# Shaping a minibinder against a DinB-like protein

Our target is a DinB-like domain-containing protein from Bacteroidota, possibly just one domain of it. Its binding site spans helices, strands and loops, mixing aromatic and proline-rich patches with positively charged side chains.

Target sequence: MDTHEIQTALEKSIEYYKKSLFEYSSEQFVTKPNEQEWSIGQMYEHICMSALYFFFKRANYCLEQRNGQIGGDKNIYGEKQFKYNSFPPTQLKIPEALKGPEPVAKAQEDYLVLLDQIMIQGKILAERIPADRGEYKCIQPAFGWLNAHEWFWLNEQHFRHHLLQKARIDSFLINVNN

We begin with this 67-residue minibinder: SEEEIIEEILEKLKKKLKEVKKLHKEGKISDEEFEKRSDKIIDLIESIHYTLRIGLIFFFKVVAKLV

Co-folded model of the target and the binder:
């Protein structure tokens, strides 16, 4: 997929997340299904912070030739990730010893602003990345060495992936209210 | 185990960061070199934590070569 096709797909997910955002009450937004699962607000925090400070940050680092290197390969997991254009539907639970602090949800209205910021930054990257030769790469700890195009594309895959989690949380919130 | 490898990588990175801070306090590296080295280490620590939050815990041979 070229960067404009990636951006079009990302904007579709952004618009869905924006539309859904104000369908939650304040209480629903912070309600965890159980102690091991995130609230919908924590999920919004995760996708927005990952977009701005992980995926897009690394895409920009590749364009700036910062904190990476020329060359390097994806591993088998990275090759599969882009071949299938999706995250696996099942993820392993993070071991308790490695579990960092959970996402802390901001005020619900903040995510409208953050999603608009992601849309704008995504448009900028979609315009800049096509001129990049893809030789400078930043390490993704799970997938190996990725270029700007791949980091940008991975964010769109990640936004689509969390639609599954959203559906599960939404089903929980409906059942609790009934 | 994968968990032990990841914990060892994170511990090594935190130790490297402390070493870079010590060199800077001792005047052995410039402010610019300190910022460059510390930013790279912090960036990798953040990348590991985001990757763990995404649930991608298999995988870290490439990163282990960097530490």
């Amino acid at each position: 997929m070229d960067t404009h096709e990636i951006q079009t797909a990302l904007e579709k997910s952004i618009e869905y997340y924006k539309k859904s955002l104000f369908e939650y009450s304040s209480e629903q937004f912070v309600t965890k299904p159980n102690e091991q699962e995130w609230s919908i607000g924590q999920m919004y925090e995760h996708i927005c912070m990952s977009a701005l400070y992980f995926f897009f940050k690394r895409a920009n680092y590749c364009l700036e030739q910062r904190n990476g290197q020329i060359g390097g390969d994806k591993n088998i997991y990275g090759e599969k990730q882009f071949k299938y254009n999706s995250f696996p539907p099942t993820q392993l639970k993070i071991p308790e010893a490695l579990k960092g602090p959970e996402p802390v949800a901001k005020a619900q209205e903040d995510y409208l602003v953050l999603l608009d910021q992601i849309m704008i930054q995504g448009k900028i990257l979609a315009e800049r990345i096509p001129a990049d030769r893809g030789e400078y790469k930043c390490i993704q700890p799970a997938f190996g060495w990725l270029n700007a195009h791949e980091w940008f594309w991975l964010n769109e895959q990640h936004f689509r992936h969390h639609l599954l989690q959203k559906a599960r949380i939404d089903s929980f919130l409906i059942n609790v209210n009934n | 185990s994968e968990e032990e490898i990841i914990e060892e990588i994170l511990e090594k990175l935190k130790k490297k960061l402390k070493e870079v801070k010590k060199l800077h306090k001792e005047g052995k590296i410039s402010d610019e070199e300190f910022e460059k080295r510390s930013d790279k280490i912090i960036d990798l620590i953040e990348s590991i934590h985001y990757t763990l939050r995404i649930g991608l815990i298999f995988f870290f041979k490439v990163v282990a070569k960097l530490v």

The binder's second helix lies across the target's F54, F55 and R58, its first helix touches L98, and a loop and third helix reach the region from I139 to W145. Every structure and outcome here comes from computer prediction, not from the bench. We compare each mutant with the best design so far.

## Y to F at position 50

Predicted binding is essentially unchanged, so we keep the starting design. Both rings rest against the target's M49, S50 and F54, and F also reaches Y53. The hydroxyl seems dispensable here.

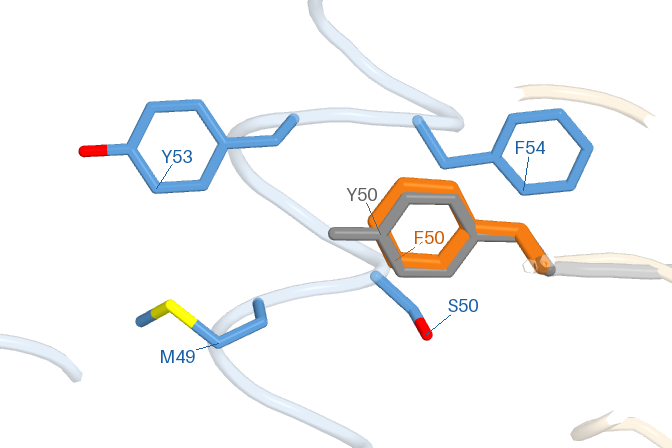
Y to F at position 50 beside target M49, S50, Y53 and F54, with the old side chain gray, the new one orange and the target's residues blue. Each close-up shows one of several predicted models, with close polar atoms joined by dashes; only those that persist from model to model count as bonds in the text.

## R to Y at position 53, F to L at position 59

This mutant underperforms in silico, and we set it aside. Binder position 53 trades the target's H46 and P103 for W38, I94 and G100, still hydrogen bonding to the P101 backbone. Position 59 leaves target Y77 for A142. Losing that aromatic pairing may matter, but either mutation could be responsible.

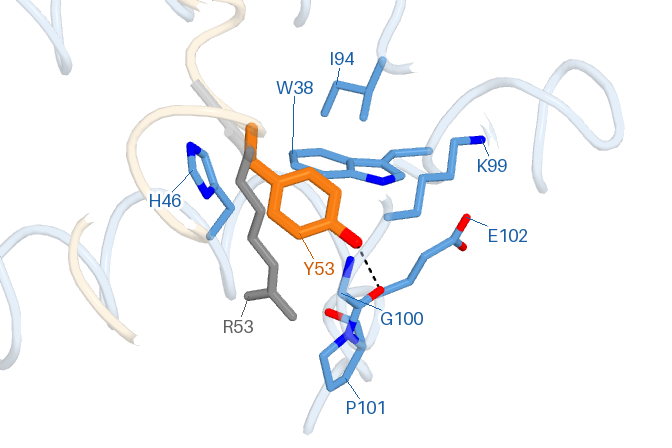
R to Y at position 53, with target W38, H46, I94, G100 and P101.

## L to V at position 52, V to F at position 63

Together these are predicted to boost binding, and both carry forward. The shorter V52 only grazes the target's I94 and L98, where L leaned on L98. Meanwhile F63 spans target I139 as well as P141. A broad ring plausibly covers that nonpolar surface better, though we cannot divide the credit.

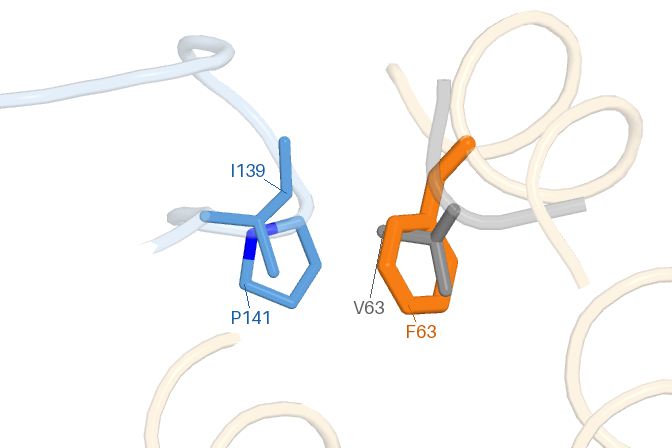
V to F at position 63, with target I139 and P141.

## I to T at position 48, F to Y at position 59

We expect this pair to enhance affinity, so it joins the best design so far. Position 48 just brushes the target's P141 either way, and position 59 keeps target Y77, A142 and F143. Binder T51 gains packing against P141 and A142, but the mutated residues' own contacts offer no clear explanation.

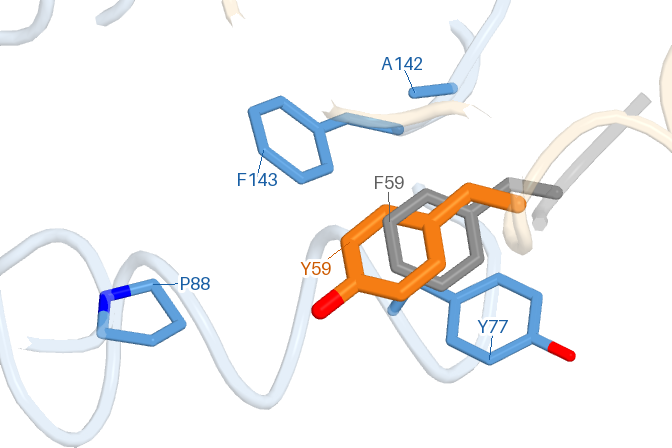
F to Y at position 59, with target Y77, P88, A142 and F143.

## I to L at position 54, F to P at position 58

The mutant outperforms in silico, and we adopt it. L54 retains the target's F55 and H158 but lets go of F54 and F87. P58 gives up target L92 and only skims Y77. Lost contacts hardly explain a gain; perhaps proline stiffens the loop in a useful shape, or leucine suits the helix better.

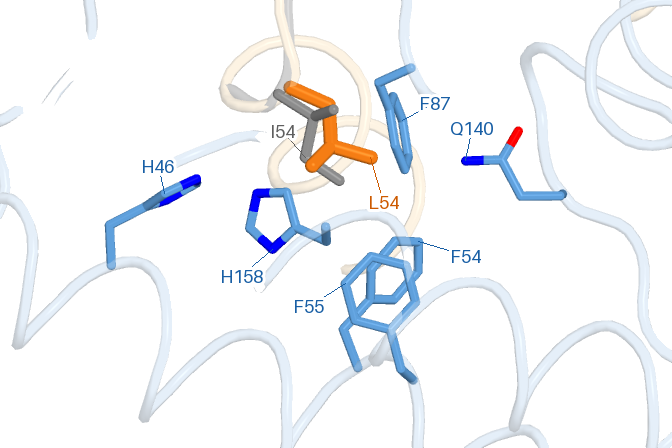
I to L at position 54, with target F54, F55, F87 and H158.

## T to W at position 51, R to Q at position 53

These mutations are predicted to diminish binding sharply, and we discard them. Previously, T51 hydrogen bonded to the target's Q140 while nestling against P141 and A142, and R53 bonded to the P101 backbone. Now the binder cannot be placed reliably. Tryptophan may be too bulky for threonine's spot, although losing the arginine could contribute.

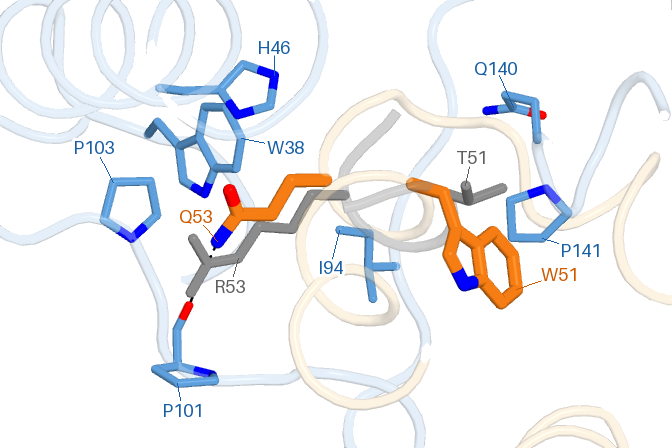
T to W at position 51 and R to Q at position 53, with target P101, Q140 and P141.

## D to I at position 43, Y to N at position 59

This combination is expected to hurt, so neither mutation stays. I43 touches the target's Y61 and N67 but cannot replace aspartate's salt bridge to R58. N59 makes a backbone hydrogen bond with target P141, yet abandons Y77, A142 and F143. Either the lost charge or the lost ring could account for the decline.

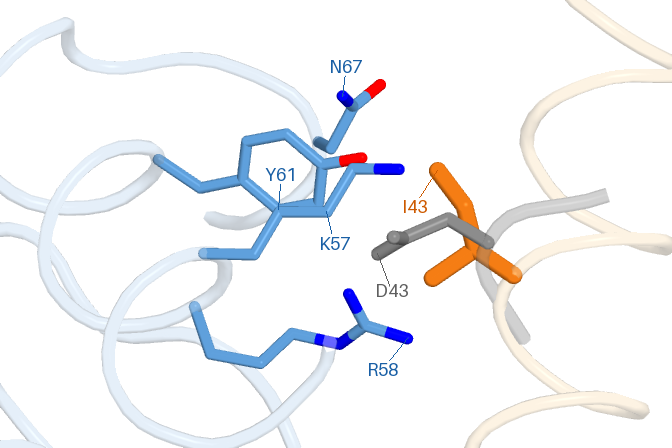
D to I at position 43, with target K57, R58, Y61 and N67.

## I to V at position 57

In silico this is a draw, and I57 remains. Valine keeps the target's L98 but no longer reaches P95, suggesting that this contact contributes little.

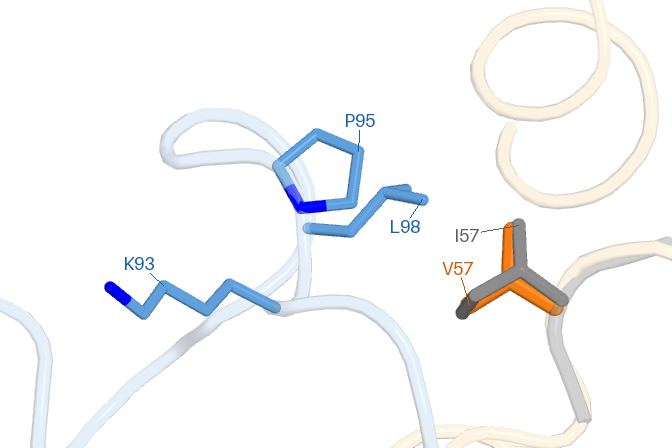
I to V at position 57, with target K93, P95 and L98.

## L to H at position 54, Y to V at position 59

Here the mutant underperforms badly in silico and is dropped. H54 hydrogen bonds to the target's H46 and H158 and touches F87, but leaves F55. V59 swaps the ring's packing for a backbone bond to target P141. New hydrogen bonds may be poor payment for lost packing, since polar groups must shed water to make them.

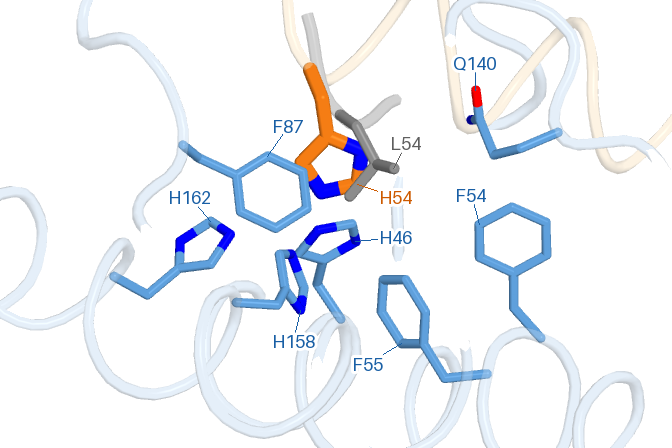
L to H at position 54, with target H46, F55, F87 and H158.

## E to Y at position 3, L to Q at position 54

Expected affinity holds about level, and the best design so far stands. Y3 keeps the target's P95 and L98 while losing A97. Q54 makes only glancing contact with its surroundings, including target F55 and H158. Unless the mutations offset each other, position 54 tolerates some polarity, which casts more suspicion on losing Y59 in the previous mutant.

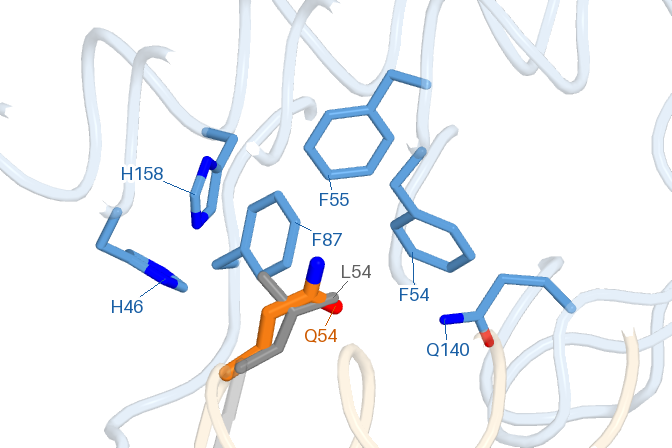
L to Q at position 54, with target H46, F54, F55, F87, Q140 and H158.

## V to D at position 62

This single mutation is predicted to boost binding, and we keep it. Valine scarcely reached the target's N75, whereas aspartate hydrogen bonds to it. A carboxylate is a natural partner for an asparagine amide, so this bond probably helps. So may the accompanying shifts: binder L54 now meets target F87, while L56 and Y59 meet P88.

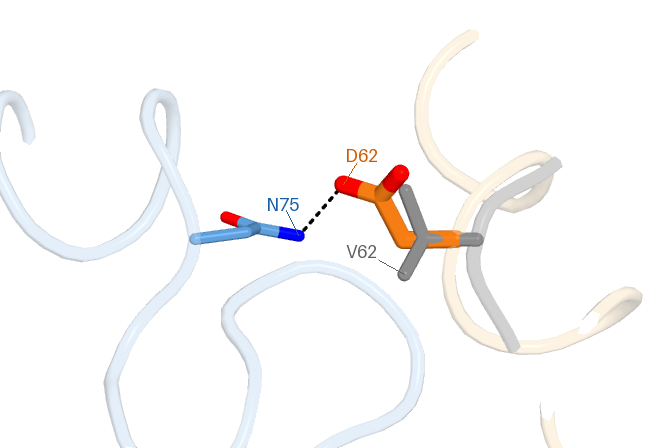
V to D at position 62, with target N75.

## K to R at position 40, L to R at position 56

We expect reduced affinity from this pair and leave it behind. R40 hydrogen bonds to the backbone of target N67 and G68, which lysine merely brushed. R56 keeps target P88 and A142 but exchanges F143 for F87. Placing a charge in that nonpolar patch is a plausible cost, though it is not tested alone.

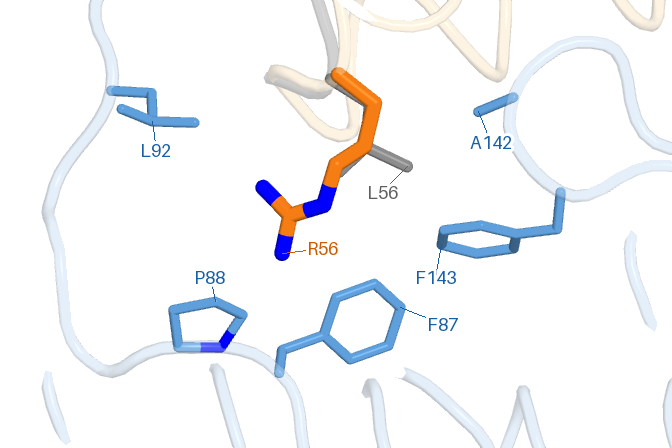
L to R at position 56, with target F87, P88, A142 and F143.

## Y to L at position 50

Predicted binding hardly moves, so Y50 stays. Leucine holds on to the target's F54 while losing S50 and Y53. Taken with the earlier phenylalanine, this suggests that a sizeable hydrophobic side chain against F54 is enough.

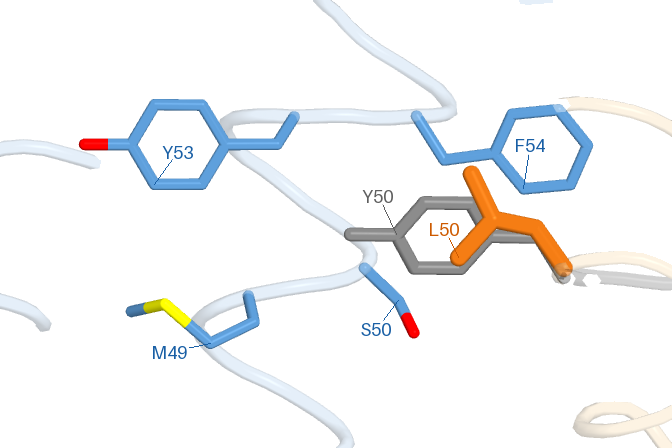
Y to L at position 50, with target M49, S50, Y53 and F54.

## E to I at position 7, F to V at position 63

The mutant underperforms in silico, and we pass on it. I7 settles against the target's L98, which glutamate only grazed. V63 still touches target I139 and P141, but with less surface, and binder D62 loses its bond to N75. The ring may help position the third helix, although position 7 could share the blame.

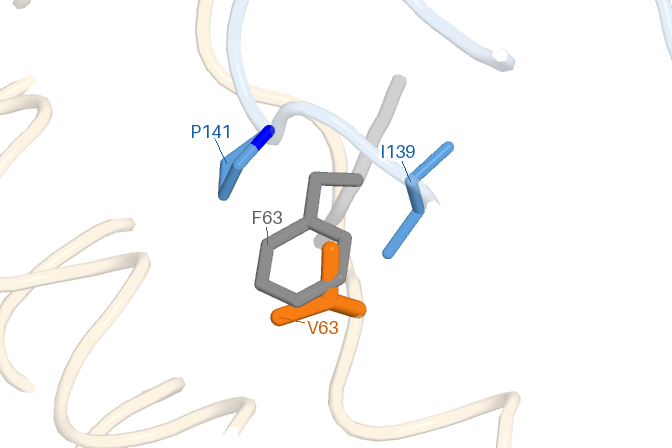
F to V at position 63, with target I139 and P141 and the old binder laid onto the new pose.

## L to F at position 56, F to I at position 63

These two are expected to hurt considerably, and neither is retained. F56 adds the target's F87 to its existing partners, while I63 keeps P141 but loses I139. Again the bond from binder D62 to target N75 disappears. That fits a role for the ring at 63, though a larger residue at 56 might also displace the loop.

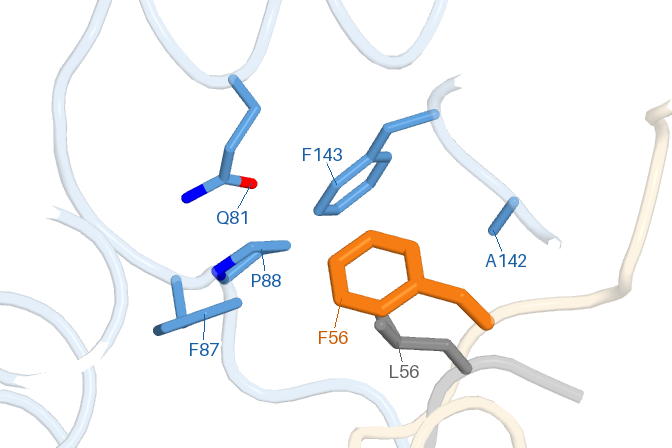
L to F at position 56, with target F87, P88, A142 and F143.

## K to E at position 40, V to A at position 52

Predicted binding diminishes steeply, so we keep the best design so far. E40 lies against the target's N67 and A52 against L98, while binder L56 and Y59 both slip off target P88. The mutated residues' contacts don't explain so large a drop. The charge reversal or the smaller side chain might unsettle the binder itself.

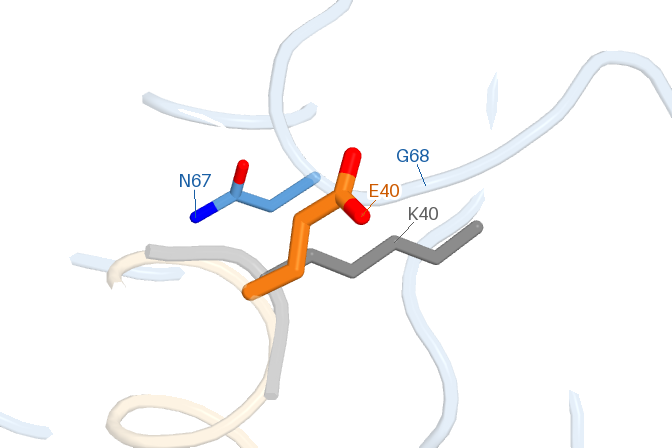
K to E at position 40, with target N67 and G68.

## The resulting design

The overall best is the mutant that introduced D62. It carries T48, V52, L54, P58, Y59, D62 and F63, far outperforms the start in silico, and has a confidently predicted interface.

Its sequence: SEEEIIEEILEKLKKKLKEVKKLHKEGKISDEEFEKRSDKIIDLIESTHYTVRLGLIPYFKDFAKLV

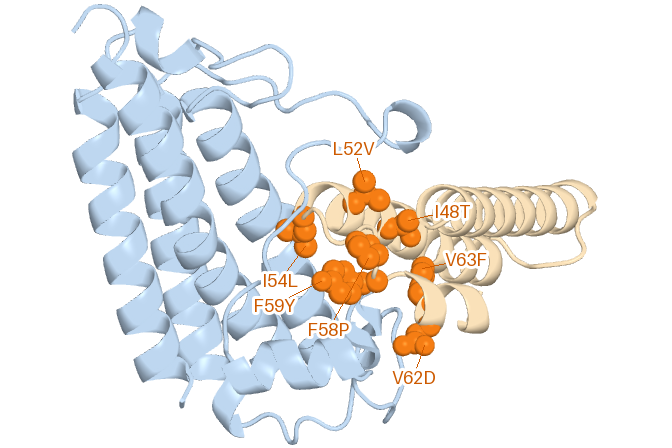
The whole final complex, with the target pale blue, the binder pale orange and side chains that differ from the start as orange spheres.

## What this target wants

The predictions favor acidic residues facing the target's positive patch: binder D39 pairs with R66, D43 with R58, and E46 with K57 and R58. They also favor a small polar residue at binder position 51 to bond with target Q140, and aspartate at 62 for target N75, the only gain traced to a single mutation.

For packing, they favor aromatic rings at binder position 59, against target Y77, P88 and A142, and at 63, against I139 and P141. Leucine at 56 suits the target's P88, A142 and F143. Binder position 50 accepts Y, F or L against target F54, and 57 accepts I or V. Leucine at 54 sits against target F55, F87 and H158, though glutamine appears tolerable.

What should we avoid? The predictions lean against losing the rings at binder positions 59 and 63, removing the charge at 43, adding bulk at 51, adding bulk or charge at 56, shrinking 52 to alanine, and replacing K40 or R53. Each warning comes from paired mutations, so treat it as provisional. And extra contacts alone are no guarantee: several mutants gain hydrogen bonds and are still predicted to bind less well.